# Lecture Notes: A Nanobody Against a Coat F Domain Protein

## The target and its helical face

The target was a Coat F domain-containing protein from the bacterium *Caldanaerobius*, possibly a single domain of it. Proteins of this family are associated with bacterial spore coats.

Target sequence: MTERELLVLQDQLSNEELLIKKFRSYANESSDPEIKDECNRIAQKHMNHFNMLMRHINSAAAQGQYGQGYMPQRMY

The site lay mostly on helices. One stretch carried Glu3, Leu6, Gln10, Leu13, Ser14, Glu17, Leu18 and Lys21, and another carried Met47, Phe50, Met54, Ile57 and Asn58. It therefore offered greasy side chains interspersed with polar and charged ones.

The binder was a nanobody, a single antibody domain that reaches its target mainly through three loops, CDR1, CDR2 and CDR3. Both chains were numbered sequentially.

Starting binder: QVQLQESGGGLVQPGGSLRLSCAASGTISSIYLLGWYRQAPGKERELVASISRLGITLYAESVEGRFTISRDNVKNTLYLQMNSLKPEDTAMYYCRDIFRGSWGQGTQVTVSS

Folding the sequences together gives this model.
Amino acid sequence: MTERELLVLQDQLSNEELLIKKFRSYANESSDPEIKDECNRIAQKHMNHFNMLMRHINSAAAQGQYGQGYMPQRMY
Amino acid sequence: QVQLQESGGGLVQPGGSLRLSCAASGTISSIYLLGWYRQAPGKERELVASISRLGITLYAESVEGRFTISRDNVKNTLYLQMNSLKPEDTAMYYCRDIFRGSWGQGTQVTVSS
């Protein structure tokens, strides 16, 4: 996985997390049960996306596919 | 770049508990995604738990309900609370900045009767 691909993946994960927090906040602020339920459904959809992205990241990390540019000697 | 150092491993009986610590040399709040990995002899490293900057946690299925990851941005430390330990949890445990980190020396956890 290239450095560019890692940055894009981190950005995607961060965007999903922000959307989760945003829609949970909207649900908490709403007194309308229909709006509250819909905001929680949207948040859960983004949580599912977050989990899917994390599964790919964890699989690649376990196989050493990214971060392989790490050198064993000390670098500054 | 933030350096991370593991500690808190040891020998414990099945059903026991340990709390691993990961001390940071720099500001931990600048790291988006922190995680604990483990590697048992003859196996590949596997992610055990991760925590995002805003607090979303993920766990490997094998440890969910028994392990708890947390971060303390004031103390600049990442933790792994391990309860109900099993022999299959025996491994070298590593903390890491998941996107950018290098692998440290780790801390050994041994669960044996």

Every structure and every binding effect below came from computer prediction, plausible perhaps, but never tested at the bench.

## CDR2 and the tip of CDR3

The first design combined S50R and L54I in CDR2 with S102D in CDR3. Computationally, the binder carrying them was predicted to bind unfavorably compared with the baseline, which stayed as it was. The substitutions added a positive charge, reshaped a greasy side chain and added a negative charge. The model found no dependable placement for the binder before or after, so contacts could not explain the result.

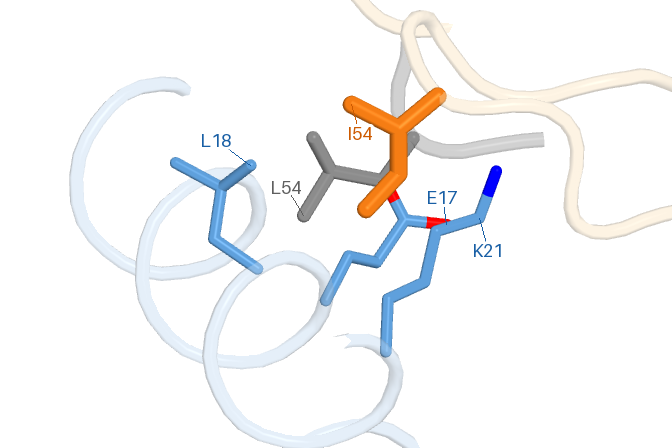
Close-up of L54I, with the old binder laid onto the new pose: old side chain gray, new one orange, and the target's Glu17, Leu18 and Lys21 blue. Dashes in these pictures mark polar contacts in a single prediction; the text goes by what most predictions agree on, which may be fewer bonds.

The next design paired R53S in CDR2 with S102A in CDR3. This variant was predicted to bind the target less tightly than the baseline, and neither substitution was kept. R53S removed a positive charge, and S102A removed a hydroxyl. Again neither version had a trustworthy placement, so the cause stayed open.

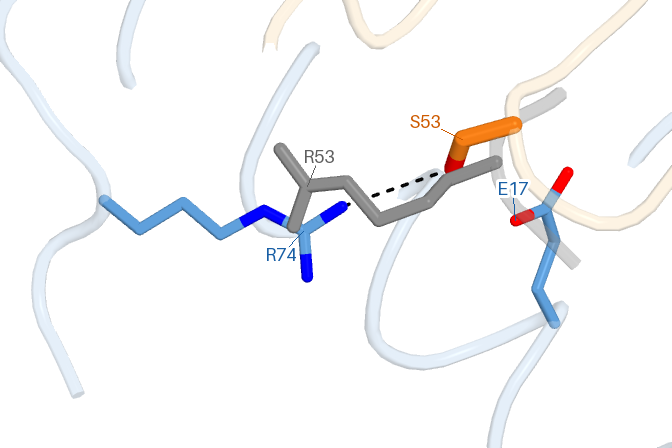
Close-up of R53S with the target's Glu17 and Arg74.

I56L and L58I, both in CDR2, came next. Upon these substitutions, the complex with the target was predicted to form more readily, and both were carried into the baseline. The model now placed the binder. Leu56 packed against the target's Glu17, Met47 and Phe50, and its backbone hydrogen-bonded to Glu17. Ile58 packed against Met47 and Phe50. Greasy side chains plausibly suited this greasy patch, but the originals were greasy too, so the contacts did not show why the exchange helped.

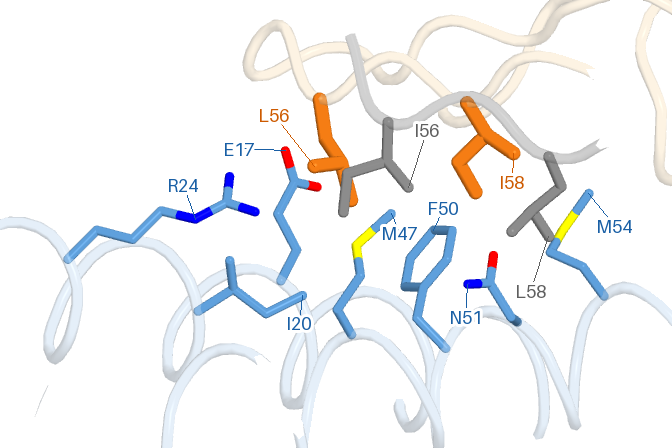
Close-up of I56L and L58I with target residues including Glu17, Met47, Phe50 and Met54.

L54W in CDR2 was then joined to F99N in CDR3. For binding to the target, the pair was predicted to be neutral, and the baseline was retained. Leu54 had packed against the target's Glu17 and Leu18, with a backbone hydrogen bond to Lys21; Trp54 kept that bond and the Glu17 contact but lost Leu18. Phe99 had packed against Leu6, Leu9, Gln10, Leu13 and Ile57, whereas Asn99 touched only Gln10, adding a hydrogen bond. The binder's Arg100 lost its salt bridge with Glu3, while its Tyr32 gained packing on Glu17 and Phe50. Gains and losses may have roughly cancelled.

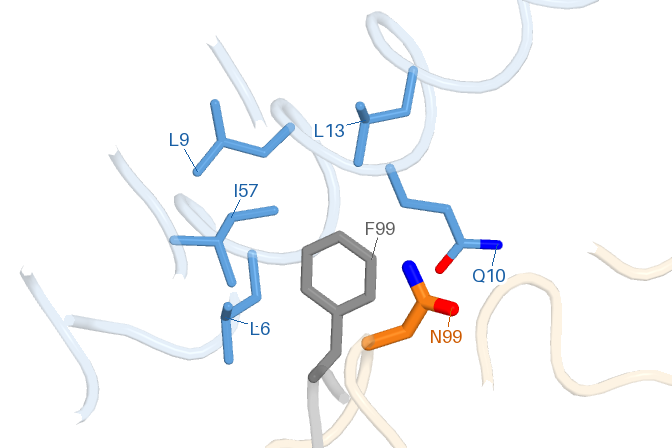
Close-up of F99N with the target's Leu6, Leu9, Gln10, Leu13 and Ile57.

## CDR1 beside CDR3

The next design held L33Y in CDR1 and R96Y in CDR3. Computationally, the binder carrying both was predicted to bind unfavorably compared with the baseline, which was left unchanged. Leu33 had packed against the target's Met54, and Arg96 had only grazed Tyr66. The variant had no reliable placement. Tyrosine's greater bulk and polarity may have suited the spot beside Met54 less well, but the two substitutions were not separated.

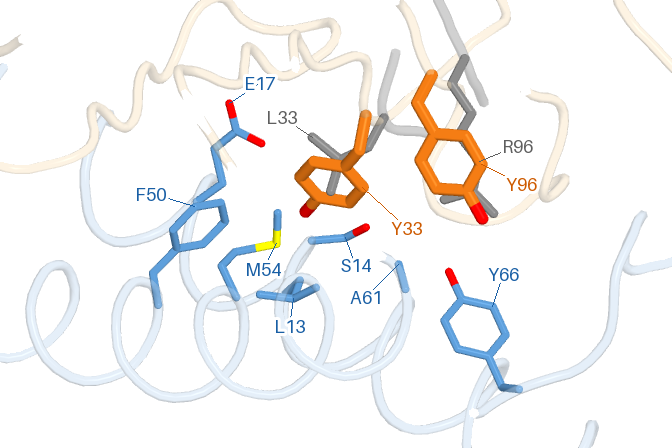
Close-up of L33Y and R96Y with target residues including Phe50, Met54, Ala61 and Tyr66.

Y32S in CDR1 was combined with L54W in CDR2. This variant was predicted to bind the target less tightly than the baseline, so neither substitution was adopted. Tyr32 had packed against the target's Gln10, Leu13 and Ser14, and its side chain had hydrogen-bonded to Glu17 and to the backbone of Leu13. The variant's own placement was unclear. Serine is much smaller and could not have covered the same surface. L54W had looked neutral alongside F99N, which made Y32S the likelier culprit, though not a proven one.

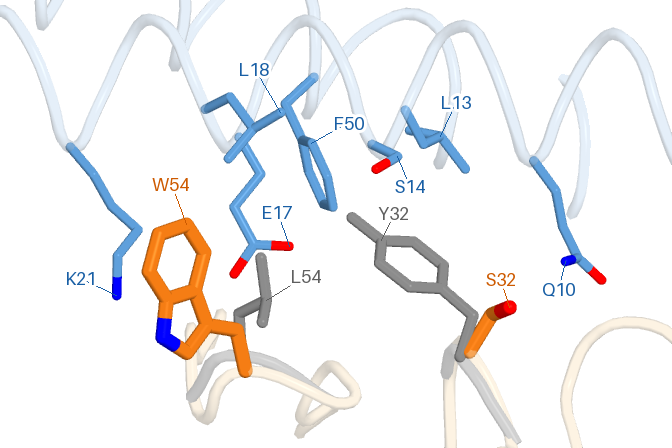
Close-up of Y32S and L54W, the variant laid onto the earlier design's pose, with target residues including Gln10, Leu13, Glu17 and Lys21.

F99Y and R100G, neighbors in CDR3, were tried together. Upon these substitutions, the complex was predicted to form far less readily, and the baseline stood. Phe99 had packed against the target's Leu6, Leu9, Gln10, Leu13 and Ile57, and Arg100 had formed a salt bridge with Glu3. No firm placement emerged for the variant. Glycine has no side chain with which to make that bridge, which may have contributed. Yet the F99N design had also lost the bridge without a predicted penalty, so this was at most part of the story.

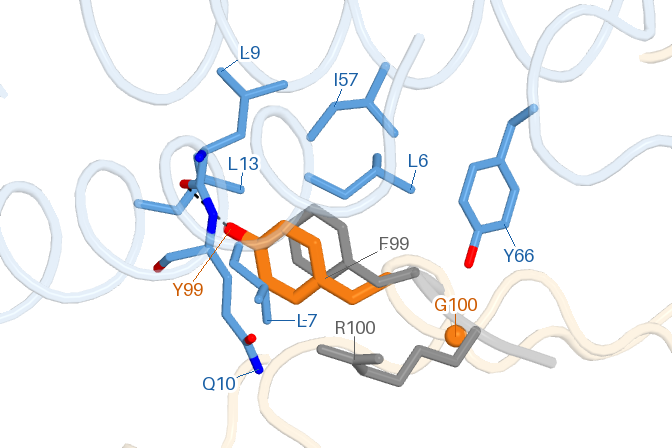
Close-up of F99Y and R100G with target residues including Leu6, Gln10, Leu13 and Ile57.

Y32L in CDR1 then accompanied R96Y in CDR3. For binding to the target, the pair was predicted to be neutral, and the baseline was kept. Leu32 still packed against Gln10 and Leu13 but lost Tyr32's hydrogen bonds. Tyr96 grazed Ala61 where Arg96 had grazed Tyr66. The binder also shifted: its Tyr37 and Ser50 gained hydrogen bonds to the target's Asn58, while Ser52, Leu54 and Leu56 lost theirs to Glu17 or Lys21. Retained greasy packing and the new bonds may have offset the losses.

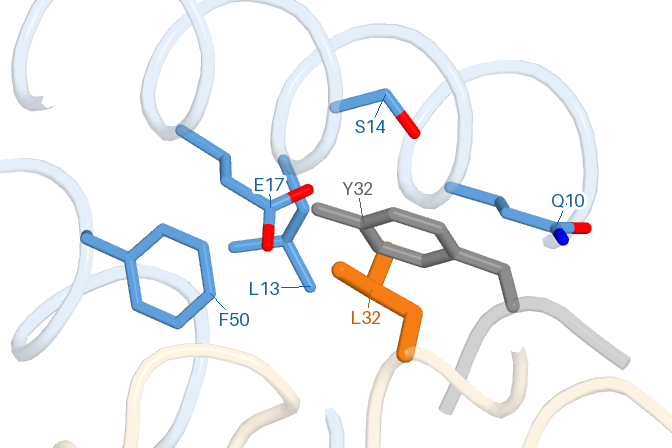
Close-up of Y32L with the target's Gln10, Leu13, Ser14, Glu17 and Phe50.

## All three loops together

One substitution per loop followed: L33G in CDR1, L56Y in CDR2 and G101M in CDR3. Computationally, the binder carrying all three was predicted to bind unfavorably compared with the baseline, and none was carried forward. Leu33 had packed against the target's Met54. Leu56 had packed against Glu17, Met47 and Phe50 while its backbone bonded to Glu17. Gly101 had made no lasting contact. The variant could not be placed dependably. Glycine at 33 could offer no side chain to Met54, but the share of each substitution was unknown.

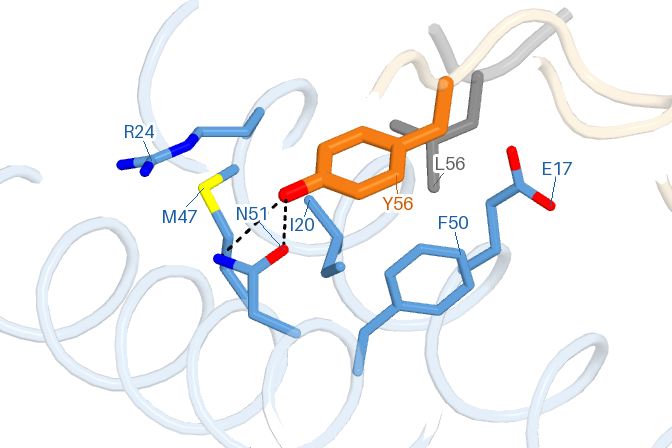
Close-up of L56Y with target residues including Glu17, Ile20, Met47 and Phe50.

L54S in CDR2 was paired with S102V in CDR3. This variant was predicted to bind the target less tightly than the baseline, which remained in place. Leu54 had packed against the target's Glu17 and Leu18 and bonded to Lys21 through its backbone; Ser102 had packed against Tyr70. The variant lacked a clear placement. Serine is smaller and more polar than leucine, so it may have covered Leu18 poorly, though S102V could have mattered as well.

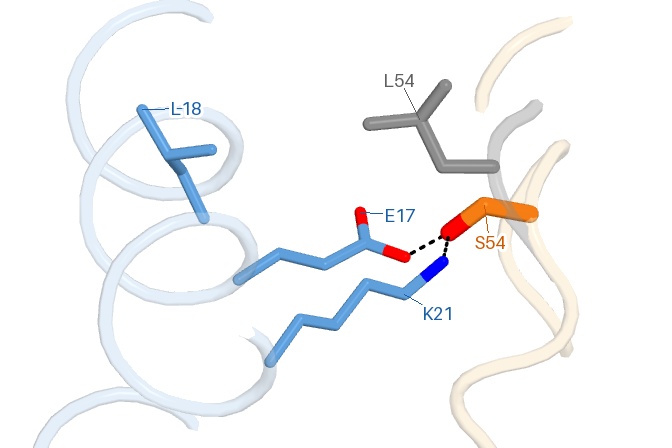
Close-up of L54S with the target's Glu17, Leu18 and Lys21.

R53S in CDR2 returned, this time with I98F in CDR3. Upon these substitutions, the complex was predicted to form more readily, and both joined the baseline. Residue 53 made no lasting contact before or after. Ile98 had packed against the target's Met54; Phe98 packed against Met54, Ile57 and Asn58. The binder shifted, and its Tyr37 lost a hydrogen bond to Asn58. The larger aromatic side chain probably helped by covering more surface, although R53S was not tested alone.

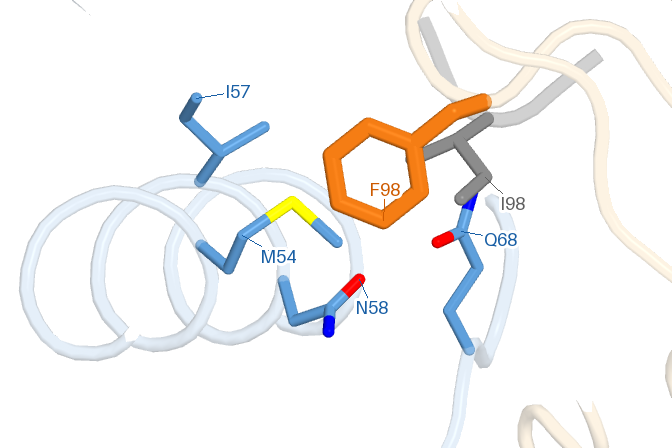
Close-up of I98F with the target's Met54, Ile57, Asn58 and Gln68.

R96D and G101Y both fell in CDR3. For binding to the target, the pair was predicted to be detrimental, and the baseline was unchanged. Arg96 had grazed the target's Tyr66 and Gln68, while Asp96 made no lasting contact. Tyr101 gained packing on Tyr66 and Arg74, and the binder's Leu47, outside the loops, gained packing on Asn58. As the binder shifted, however, Phe98 lost Asn58 and Arg100 lost its salt bridge with Glu3. The new packing apparently did not repay those losses.

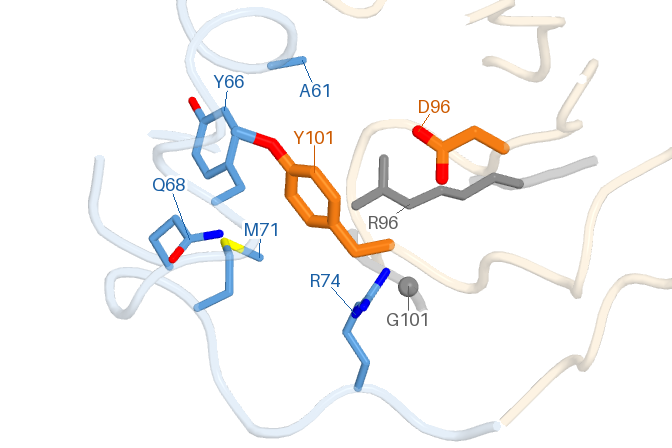
Close-up of G101Y and R96D with target residues including Ala61, Tyr66, Gln68 and Arg74.

S29A in CDR1, S52A in CDR2 and F99L in CDR3 were combined next. Computationally, the binder carrying all three was predicted to bind favorably compared with the baseline, and all were carried forward. Residue 29 made no lasting contact either way. Ser52 gave up a hydrogen bond to the target's Glu17, and Ala52 merely brushed Glu17 and Phe50. Leu99 kept Leu6, Gln10 and Ile57 but lost Leu13. Elsewhere, the backbones of Leu54 and Gly55 gained hydrogen bonds to Glu17, and Leu56 gained packing on Ile20. These gains may have outweighed the lost bond, but no single substitution could be credited.

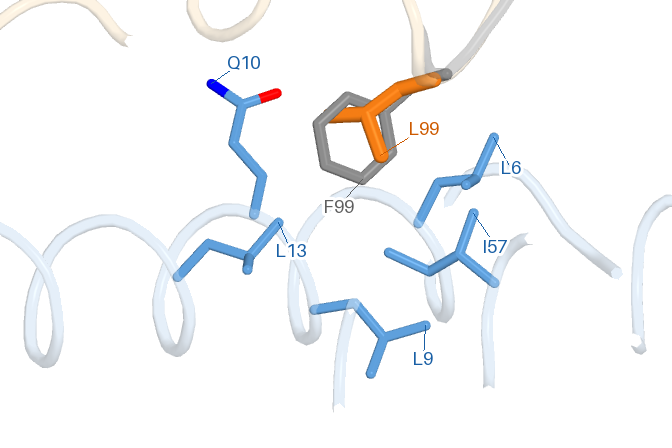
Close-up of F99L with the target's Leu6, Leu9, Gln10, Leu13 and Ile57.

## The loop edges around Glu17 and Met54

Y32Q in CDR1 was joined to F98H in CDR3. This variant was predicted to bind the target less tightly than the baseline, so both were dropped. Gln32 still packed against the target's Gln10, Leu13 and Ser14 and hydrogen-bonded to Ser14 and Glu17, but it lost Tyr32's bond to the backbone of Leu13. His98 kept Met54 and Ile57, lost Asn58 and gained a bond to Met54's backbone. After a shift, Leu33 also reached Phe50, and Ser53 bonded to Glu17. With so many contacts kept or gained, the contacts did not explain the result.

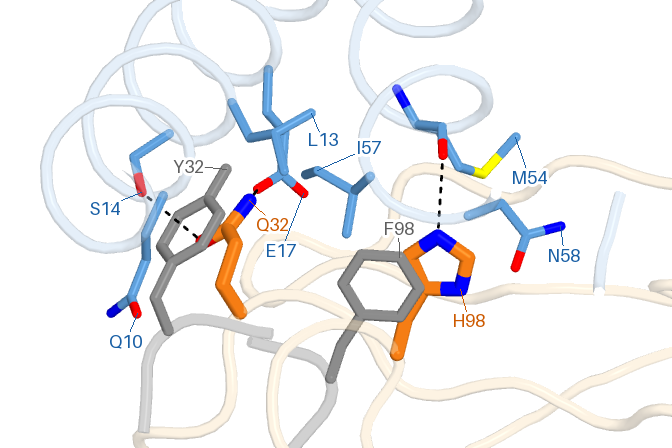
Close-up of Y32Q and F98H with target residues including Gln10, Leu13, Glu17 and Met54.

L54R and T57E in CDR2 were combined with F98K in CDR3. Upon these substitutions, the complex was predicted to form more readily, and all three entered the baseline. Arg54 preserved Leu54's packing on the target's Glu17 and Leu18 and its backbone bonds to Glu17 and Lys21, and added a hydrogen bond to Ser14. Thr57 had grazed Met47, whereas Glu57 made no lasting contact. Lys98 kept only Met54 of Phe98's contacts. With a shift, Tyr32 bonded to Ser14's backbone, Leu33 reached Phe50 and Leu99 regained Leu13. Arginine's length and positive charge plausibly suited the surroundings of Glu17, though its share was not isolated.

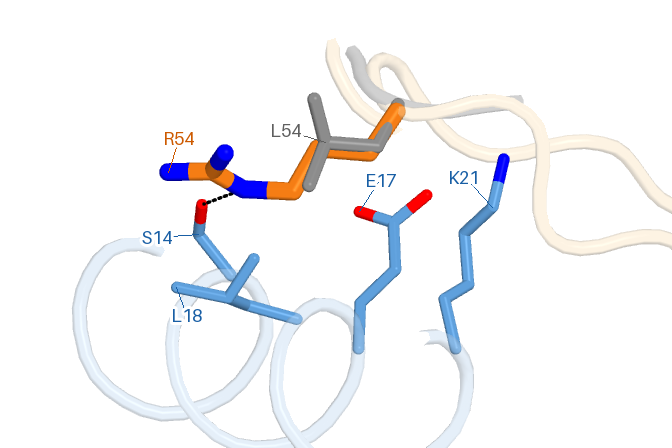
Close-up of L54R with the target's Ser14, Glu17, Leu18 and Lys21.

A52Y and R54Y in CDR2 were tried with R100I in CDR3. For binding to the target, the trio was predicted to be strongly detrimental, and the baseline was kept. Ala52 had packed against the target's Glu17, and Arg54 had made the contacts just described. Arg100 had formed a salt bridge with Glu3, packed against Leu6 and hydrogen-bonded to Gln10. The variant had no settled placement. Uncharged isoleucine could not have kept the salt bridge, a likely part of the loss, but the three effects remained entangled.

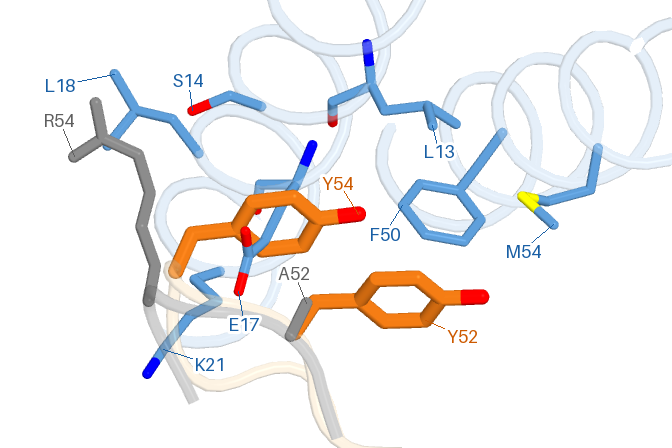
Close-up of R54Y and A52Y, the variant laid onto the earlier design's pose, with target residues including Ser14, Glu17, Leu18 and Phe50.

## The assembled interface

The best design overall was the one that introduced L54R, T57E and F98K on top of the earlier retained substitutions. It was predicted to bind far better than the starting binder.

Best binder: QVQLQESGGGLVQPGGSLRLSCAASGTIASIYLLGWYRQAPGKERELVASIASRGLEIYAESVEGRFTISRDNVKNTLYLQMNSLKPEDTAMYYCRDKLRGSWGQGTQVTVSS

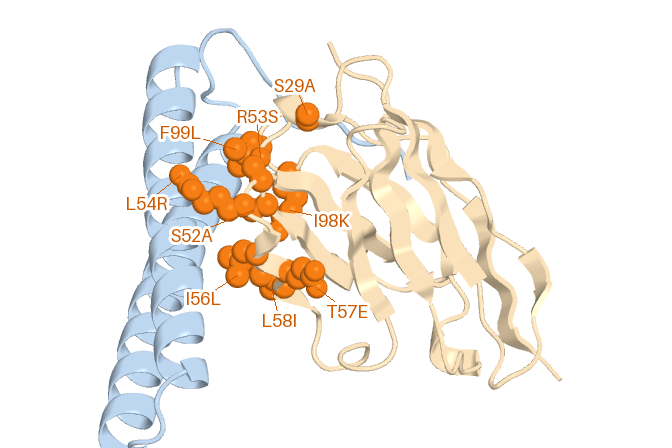
The whole final complex, target pale blue and binder pale orange, with the side chains that differ from the start as orange spheres.

## What this target wanted from a binder

The predictions favored a greasy core in CDR2. Leu56 and Ile58 covered the target's Met47 and Phe50, and the backbones of residues 54 to 56 bonded to Glu17. Tyrosine at 56 appeared only in a weaker combination. At 54, arginine was the best choice seen, reaching Ser14 while holding on to Glu17 and Leu18. Isoleucine, serine and tyrosine there all came in designs predicted to be worse, while tryptophan gave mixed results. A small alanine at 52 was acceptable, and tyrosine there belonged to a design that fared far worse.

In CDR1, the predictions favored Leu33 against Met54 and Phe50; tyrosine and glycine both appeared in weaker designs. Tyr32 served well beside Gln10, Leu13 and Glu17. Leucine looked tolerable there, while serine and glutamine came with predicted losses.

In CDR3, Arg100 was worth keeping for Glu3, since both designs that replaced it were predicted to be far worse, albeit with other changes present. Leucine suited position 99, where asparagine had looked neutral and tyrosine had accompanied a large loss. Position 98 accepted either phenylalanine or lysine against Met54, so it needed contact there more than one particular chemistry. Substitutions at 101 and 102 never appeared in an improved design, which made them poor places to gamble. Because most substitutions arrived in groups, these preferences were best treated as hypotheses to test one at a time.